Designing a nanobody against cyclin-A1-1

A tryptophan sat in the middle of the helical site on this target, cyclin-A1-1 from Phtheirospermum japonicum. Greasy side chains surrounded it, with glutamates to one side and a glutamine and arginines to the other. All structures and effects here were computed, and none was confirmed by experiment.

Target sequence, possibly a single domain: MKRPATNFMEMVQKDINASMRAILIDWLVEVAEEYRLVPDTLYLTVNYIDRYLSGNLMDRQRLQLLGVACMMIAS

Starting nanobody: QVQLQESGGGLVQAGGSLRLSCAASGSTIRLALAGWYRQAPGKEREFVATIDIFGSTDYADSVKGRFTISRDNAKNTVYLQMNSLKPEDTAVYYCAVDRFGFTPLGGEPEYWGQGTQVTVSS

Structure prediction before any mutation:
């Protein structure tokens, strides 16, 4: 049961890449720190983002919104 | 509460350059979507440029190739380098930001500065 975090970025996505995923997650860490969210919220958020991106094309204009939406769901 | 302070406006001759700055305070989060808008007298406010957390930029057609938006995350500051200025660039320039990038959902930017006047004389 292997699902490397970056394989779907290369295999599925056209407009976004693993570097952009890293930037998004770093930014979500800042959001979580400012709002004092528990660590499990961030972990779950990343999991939701990866599941969505593994099955759906995403453009870069909506990627940040996806991150925020996933964090709202996880919290 | 995000507070925005524009600076760098002024009077310049056509063909000249100005650099606008927008300093944000009141948040420790990198600004998700930051941008510049402008309003000439008697006209509606119009989009000029935006930059997101990825460094991806977008420009109005009227300014492409002449204006460059950039950001300094350490200073929480956004810049607009304006080159080859034309009299039609005369307007009040406003900095605007969304902390979370909700503007793409058809909303207006969350926070606005008070504006800085740019006047381009021929």
């Amino acid at each position: 049961m292997k699902r490397p975090a970056t394989n779907f970025m290369e295999m599925v996505q056209k407009d976004i890449n693993a570097s952009m995923r890293a930037i998004l997650i770093d930014w979500l860490v800042e959001v979580a720190e400012e709002y004092r969210l528990v660590p499990d919220t961030l972990y779950l958020t990343v999991n939701y983002i990866d599941r969505y991106l593994s099955g759906n094309l995403m453009d870069r204009q909506r990627l940040q919104l996806l991150g925020v939406a996933c964090m709202m769901i996880a919290s | 509460q995000v507070q925005l302070q524009e600076s760098g406006g002024g009077l310049v001759q056509a063909g000249g350059s100005l650099r606008l700055s927008c300093a944000a305070s009141g948040s420790t989060i990198r600004l998700a979507l930051a941008g510049w808008y402008r309003q000439a007298p008697g006209k509606e406010r119009e989009f000029v440029a935006t930059i997101d957390i990825f460094g991806s930029t977008d420009y109005a057609d009227s300014v492409k190739g002449r204006f460059t938006i950039s950001r300094d995350n350490a200073k929480n500051t956004v810049y607009l380098q304006m080159n080859s200025l034309k009299p039609e660039d005369t307007a009040v320039y406003y900095c605007a930001v969304d902390r979370f990038g909700f503007t793409p959902l058809g909303g207006e930017p969350e926070y606005w500065g008070q504006g800085t006047q740019v006047t381009v004389s021929s």

Numbering ran sequentially along each chain and followed no antibody scheme. Each candidate was made from, and compared with, the working design, meaning the best so far. Mutations were always in the binder, whose binding loops are CDR1, CDR2 and CDR3.

1. T28->N altered a CDR1 threonine that hydrogen-bonded to the target's E34 through both backbone and side chain. Predicted affinity was about the same. The asparagine only grazed the target's E30 and E34, so this design apparently could spare those bonds. Threonine stayed.

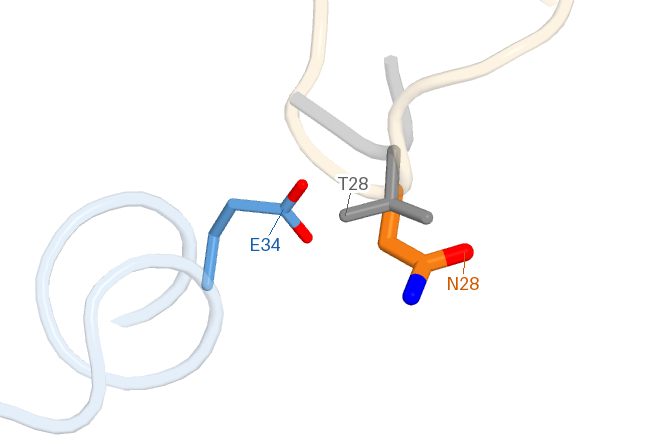
T28->N beside the target's E34, with the old side chain gray, the new one orange and target residues blue. Here and below, any dashes link polar atoms that lie close in one sampled model; the discussion ignores those that don't recur across predictions.

2. I53->F enlarged a CDR2 residue that nestled against the target's I23, L24, W27 and Q64. The mutation was predicted to impair binding. No reliable pose emerged, but a rigid ring may have been too bulky for this spot.

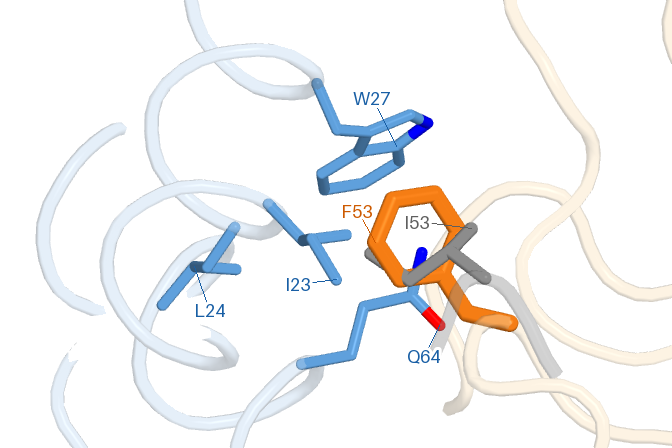
I53->F with the target's I23, L24, W27 and Q64.

3. I53->S/F54->I/F100->V shrank three hydrophobic residues. Beside I53, F54 had covered the target's M20, I23, L24 and L63, while F100 in CDR3 had met its W27, V31, Y35 and V68. Predicted affinity was far lower. The complex could not be modelled with confidence; stripping so much nonpolar surface at once was a plausible cause.

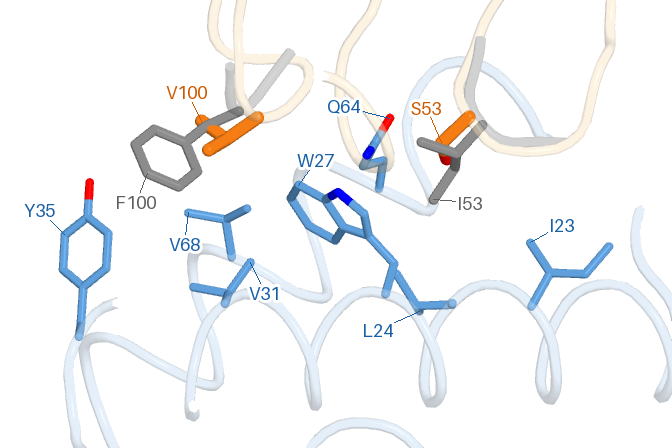
I53->S and F100->V laid onto the earlier pose, near the target's I23, L24, W27 and Y35.

4. R30->V/R99->Y/F102->Y spanned CDR1 and CDR3. R30 had lain against the target's W27 and E30, with backbone hydrogen bonds to both and a salt bridge to E30. R99 had bonded to the target's Y35, and F102 had touched its L65 and V68. The set was predicted to impair binding. V30 and Y102 found no stable partner, although Y99 made a backbone hydrogen bond to the target's W27. Losing the charge pair may have contributed.

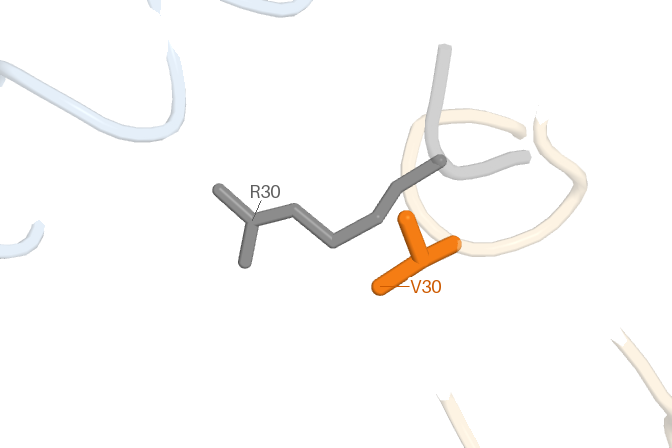
R30->V, with the old binder laid onto the new pose and no target residue close enough to draw.

5. F100->Y added a hydroxyl to the ring lying among the target's W27, V31, Y35 and V68. This left predicted affinity essentially unchanged. The tyrosine met the target's V31 and E34 instead, suggesting that the original ring's exact contacts were dispensable. The working design stood.

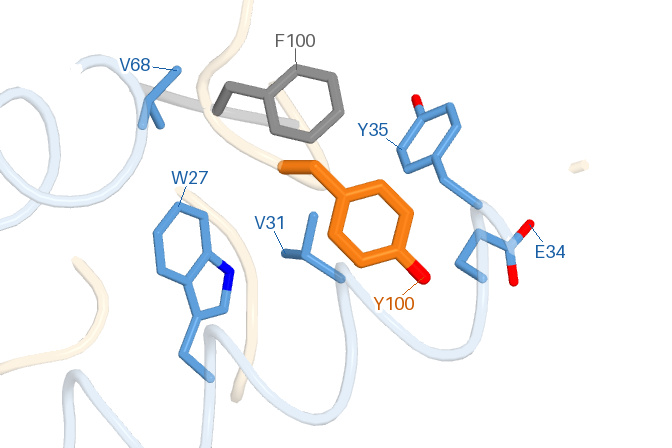
F100->Y with the target's W27, V31, E34, Y35 and V68.

6. I53->F/S56->L/F102->A combined the ring at 53 with changes to S56, which brushed the target's R60, and F102, which rested on its L65 and V68. Predicted affinity was lower. L56 leaned on the target's R60, but A102 made no lasting contact, and neither F53 nor F54 reached the target's L24. The ring may have crowded CDR2 out of its seat.

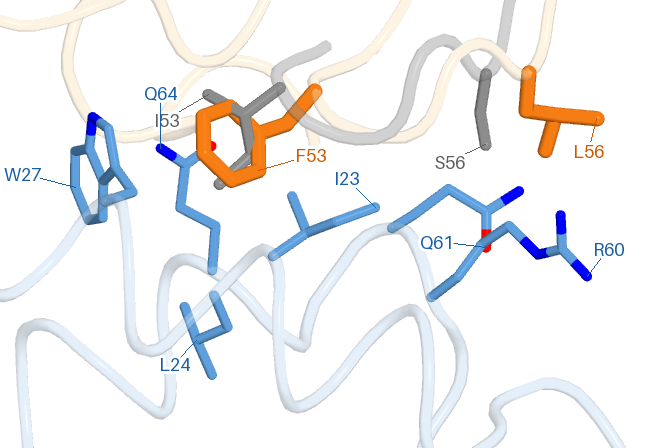
I53->F and S56->L near the target's I23, L24, W27 and R60.

7. I53->T put a smaller, polar side chain against the target's I23, L24, W27 and Q64. It was predicted to impair binding, and the pose was uncertain. Threonine branches like isoleucine, but its hydroxyl probably suited this oily surface poorly.

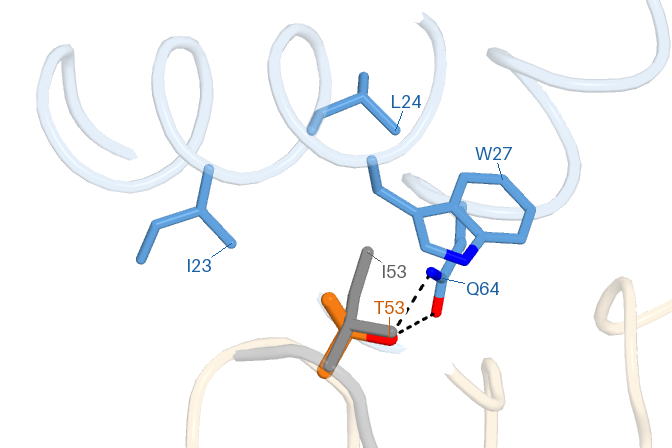
I53->T with the target's I23, L24, W27 and Q64.

8. I53->L moved the branch of the side chain facing the target's I23, L24, W27 and Q64. Predicted affinity was higher, and this became the working design. Leucine kept those partners. The binder's S27 and S56 gained hydrogen bonds to the target's E34 and R60, respectively, though R30 lost its backbone bond to the target's W27. Leucine likely offered a better shape without phenylalanine's bulk or threonine's polarity.

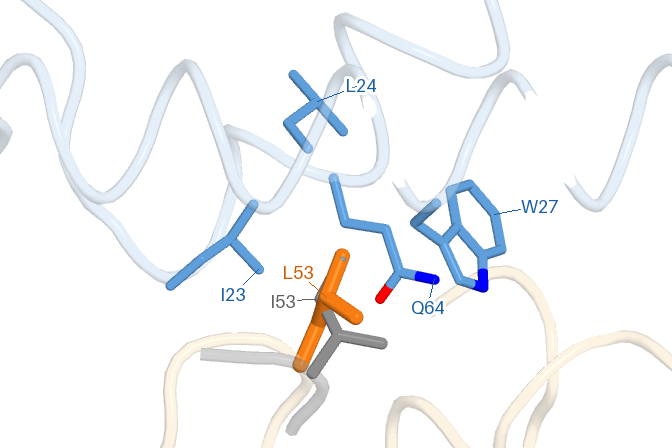
I53->L with the target's I23, L24, W27 and Q64.

9. T28->H/R30->D/G101->S replaced the binder's partners for the target's E34 and E30, plus a CDR3 glycine that skimmed its Q64 and L65. Predicted affinity was much lower. H28 lost the bonds to E34, S101 made only faint contact, and D30 put a negative charge near the target's E30. Repulsion in place of a salt bridge was a likely contributor.

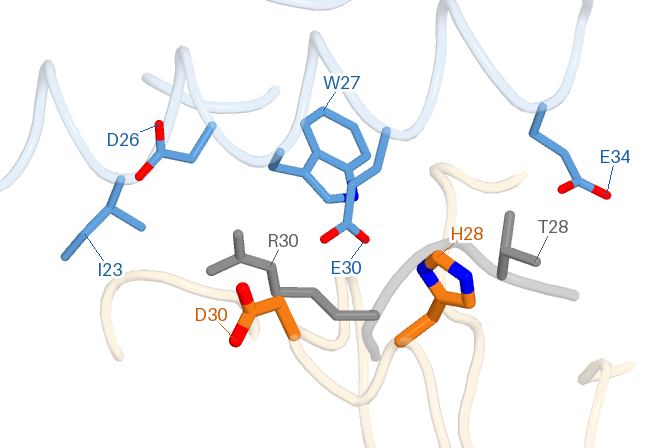
T28->H and R30->D near the target's W27, E30 and E34.

10. R99->Y/F100->V/P104->S reworked CDR3. R99 had bonded to the target's Y35 and, through the backbone, Q64; F100 had touched its W27, V31, Y35 and V68; P104 had no regular partner. Together they were predicted to improve binding, and all three were carried forward. Y99 kept the Q64 bond, while V100 and S104 touched the target only lightly. The binder's R30 regained its backbone bond to the target's W27, and L105 reached the target's R62. The loop may have settled more comfortably, but no single mutation could be credited.

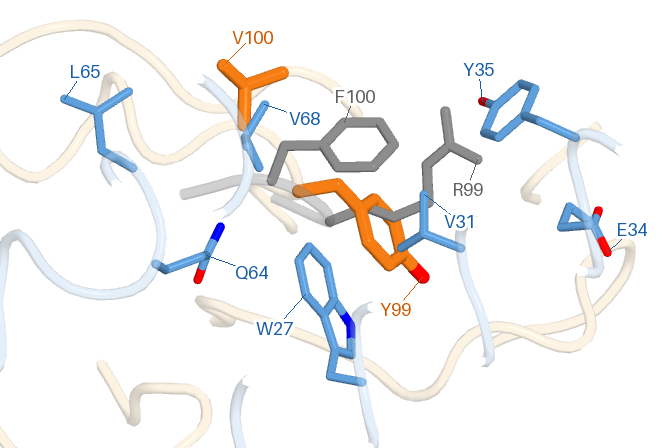
R99->Y and F100->V near the target's W27, Y35, Q64 and V68.

11. R30->P/D98->E/V100->R changed the arginine paired with the target's E30, a CDR3 aspartate with a backbone bond to its Q64, and a valine grazing its Q64, L65 and V68. The candidate was predicted to impair binding severely. P30 still lay against the target's W27 and E30 but could form no salt bridge, E98 lost the Q64 bond, and R100 merely brushed V68. Either lost polar link could have mattered.

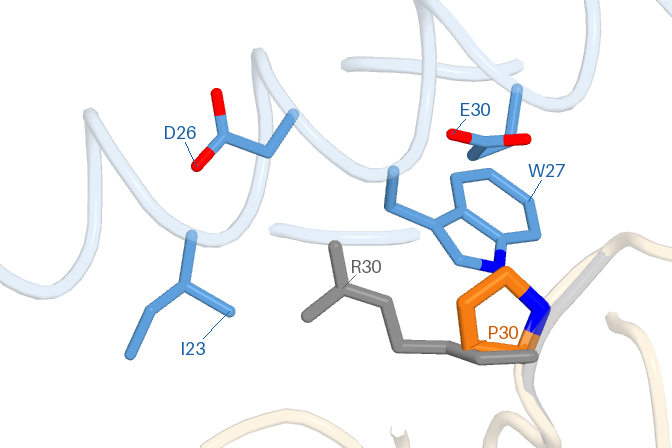
R30->P with the target's I23, D26, W27 and E30.

12. T28->N was tried on the current working design, where threonine still bonded to the target's E34. This time predicted affinity was far lower. The pose shifted: N28 left the target, the binder's I29 came away from the target's W27, V31 and E34, and R30 formed a salt bridge with the target's D26. Threonine seemed to hold CDR1 in register here, though the contacts did not reveal why the starting design had tolerated its loss.

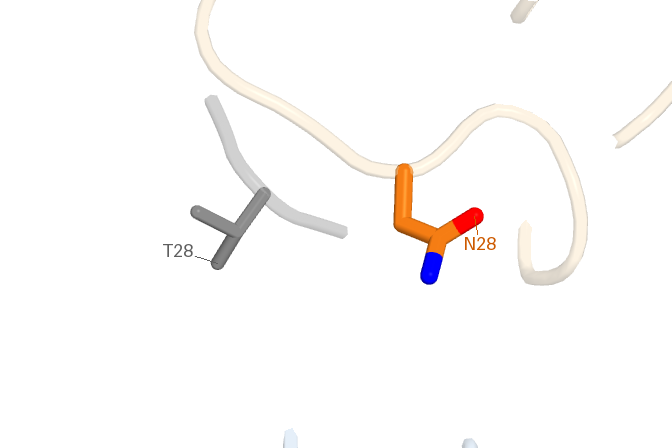
T28->N, with the old binder laid onto the new pose and no target residue close enough to draw.

13. S56->T/D98->E/V100->R altered the residues bonded to the target's R60 and Q64, and the valine near its L65 and V68. A large drop in predicted affinity followed. T56 touched R60 without a hydrogen bond, E98 lost hold of Q64, and R100 made only glancing contact. The missing bonds, or a charge beside nonpolar residues, could explain the drop.

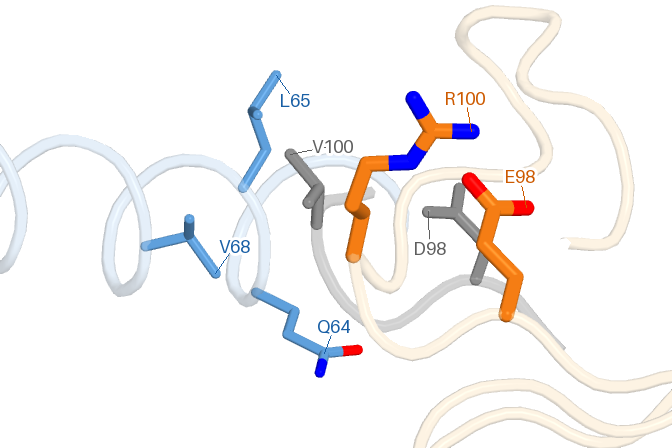
D98->E and V100->R with the target's Q64, L65 and V68.

14. R30->P/S56->T/V100->R left D98 alone while replacing the partners of the target's E30 and R60 and the lightly engaged valine. It was predicted to impair binding greatly. P30 scarcely reached E30, T56 moved to the target's Q61, and R100 met its Y35. New backbone bonds to the target's Q64 evidently did not offset a loosened CDR1 and the other losses.

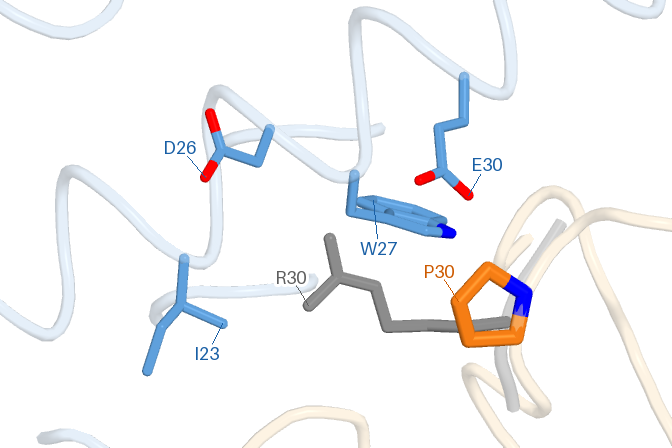
R30->P with the target's I23, D26, W27 and E30.

15. T28->S/Y99->R/V100->T changed residues bonded to the target's E34 and Q64, along with the valine skimming its V68. Predicted affinity was much lower. In a shifted pose, S28 kept only a side-chain bond to E34, while R99 formed a salt bridge there and bonded to the target's W27 and Y35. T100 also met Y35. However, the binder's I29 left the target's W27, and L53 left its I23. The new polar links probably came at the expense of hydrophobic fit.

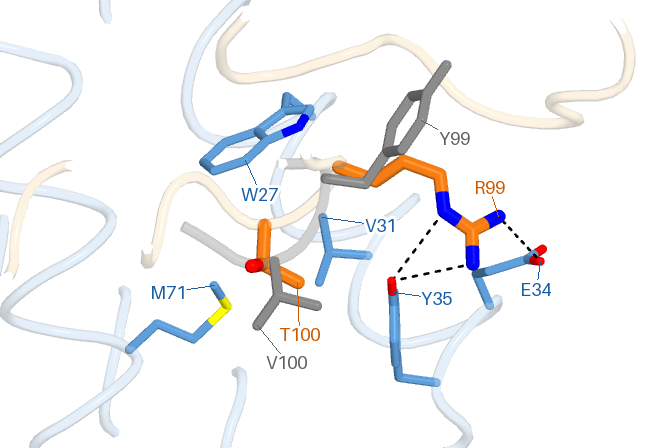
Y99->R and V100->T, with the old binder laid onto the new pose, near the target's W27, E34 and Y35.

16. R30->Y/D98->E/F102->N replaced partners of the target's E30, Q64 and L65, respectively. These mutations were predicted to impair binding sharply. None of the new residues stayed in touch with the target, so the candidate likely suffered from losing a salt bridge, hydrogen bonds and nonpolar contact together.

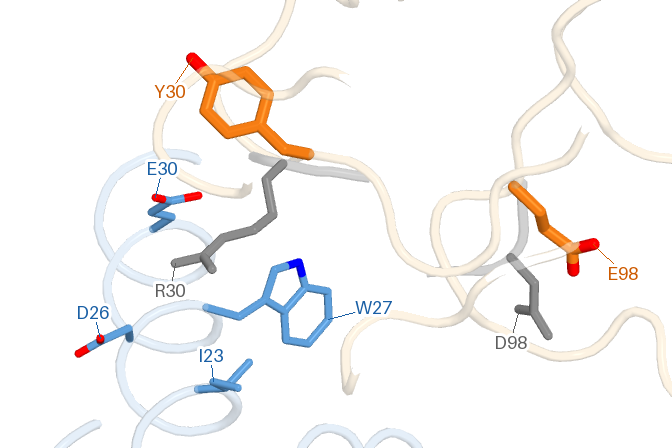
R30->Y and D98->E, shown with the target's I23, D26, W27 and E30.

17. I29->K/S104->Q/L105->W changed a CDR1 isoleucine set among the target's W27, E30, V31 and E34, a serine grazing its Q61, R62 and L65, and a leucine against its R62 and L65. Predicted affinity fell steeply. W105 spread over the target's L65, V68 and A69, and Q104 made little contact. K29 only brushed the glutamates, while T28 lost its bonds to the target's E34. Position 29 probably needed nonpolar bulk more than a complementary charge.

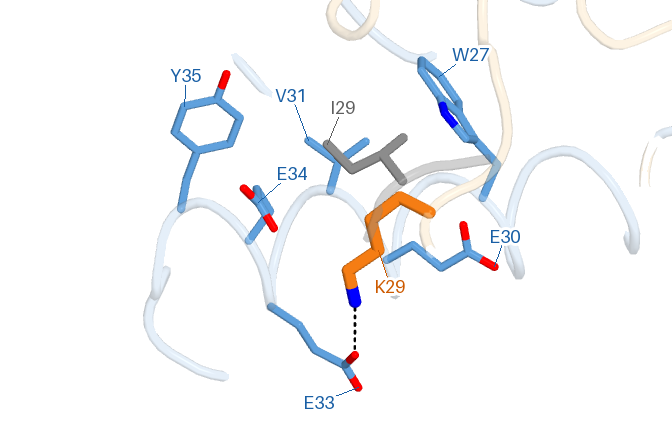
I29->K with the target's W27, E30, V31 and E34.

18. T103->A trimmed a CDR3 residue with no persistent target contact. Predicted affinity was lower. Alanine made no contact either, but the neighboring F102 came away from the target's L65, suggesting that threonine had helped shape the loop.

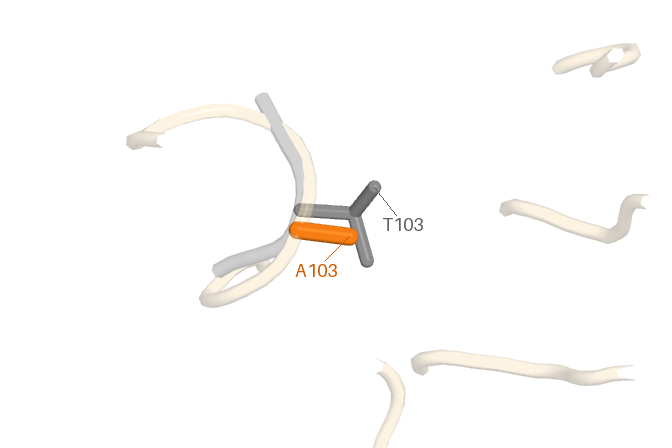
T103->A, with no target residue close enough to draw.

The best design overall was candidate 10, carrying I53->L/R99->Y/F100->V/P104->S. Its predicted affinity was far higher than the starting nanobody's, and its interface was modelled with confidence.

Final sequence: QVQLQESGGGLVQAGGSLRLSCAASGSTIRLALAGWYRQAPGKEREFVATIDLFGSTDYADSVKGRFTISRDNAKNTVYLQMNSLKPEDTAVYYCAVDYVGFTSLGGEPEYWGQGTQVTVSS

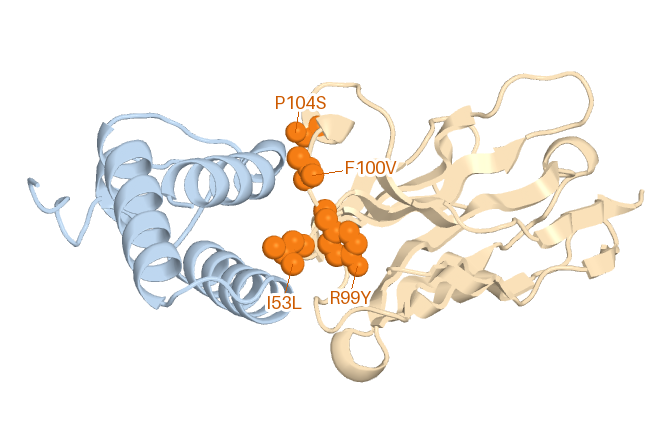
The final complex, with the target pale blue, the binder pale orange and the mutated side chains as orange spheres.

The predictions favored a binder that covered the target's W27 and its greasy surroundings. Binder position 53 did best as leucine, against the target's I23, L24 and W27, with aromatic F54 extending the cover to its M20 and L63. The binder's I29 and A32 also met W27, while F102 and L105 supplied nonpolar contact with the target's L65. Position 100 needed no ring in the final CDR3.

Polar links framed this core: binder T28 to target E34, positively charged R30 to target E30, small S56 to target R60, and backbone bonds from the binder's L33, D98 and Y99 to target Q64. The predictions disfavored phenylalanine or threonine at 53, alanine at 103 and, in the final setting, asparagine at 28. Every candidate that replaced R30 or carried K29, E98 or R100 also had lower predicted affinity, although those changes were only tried alongside others.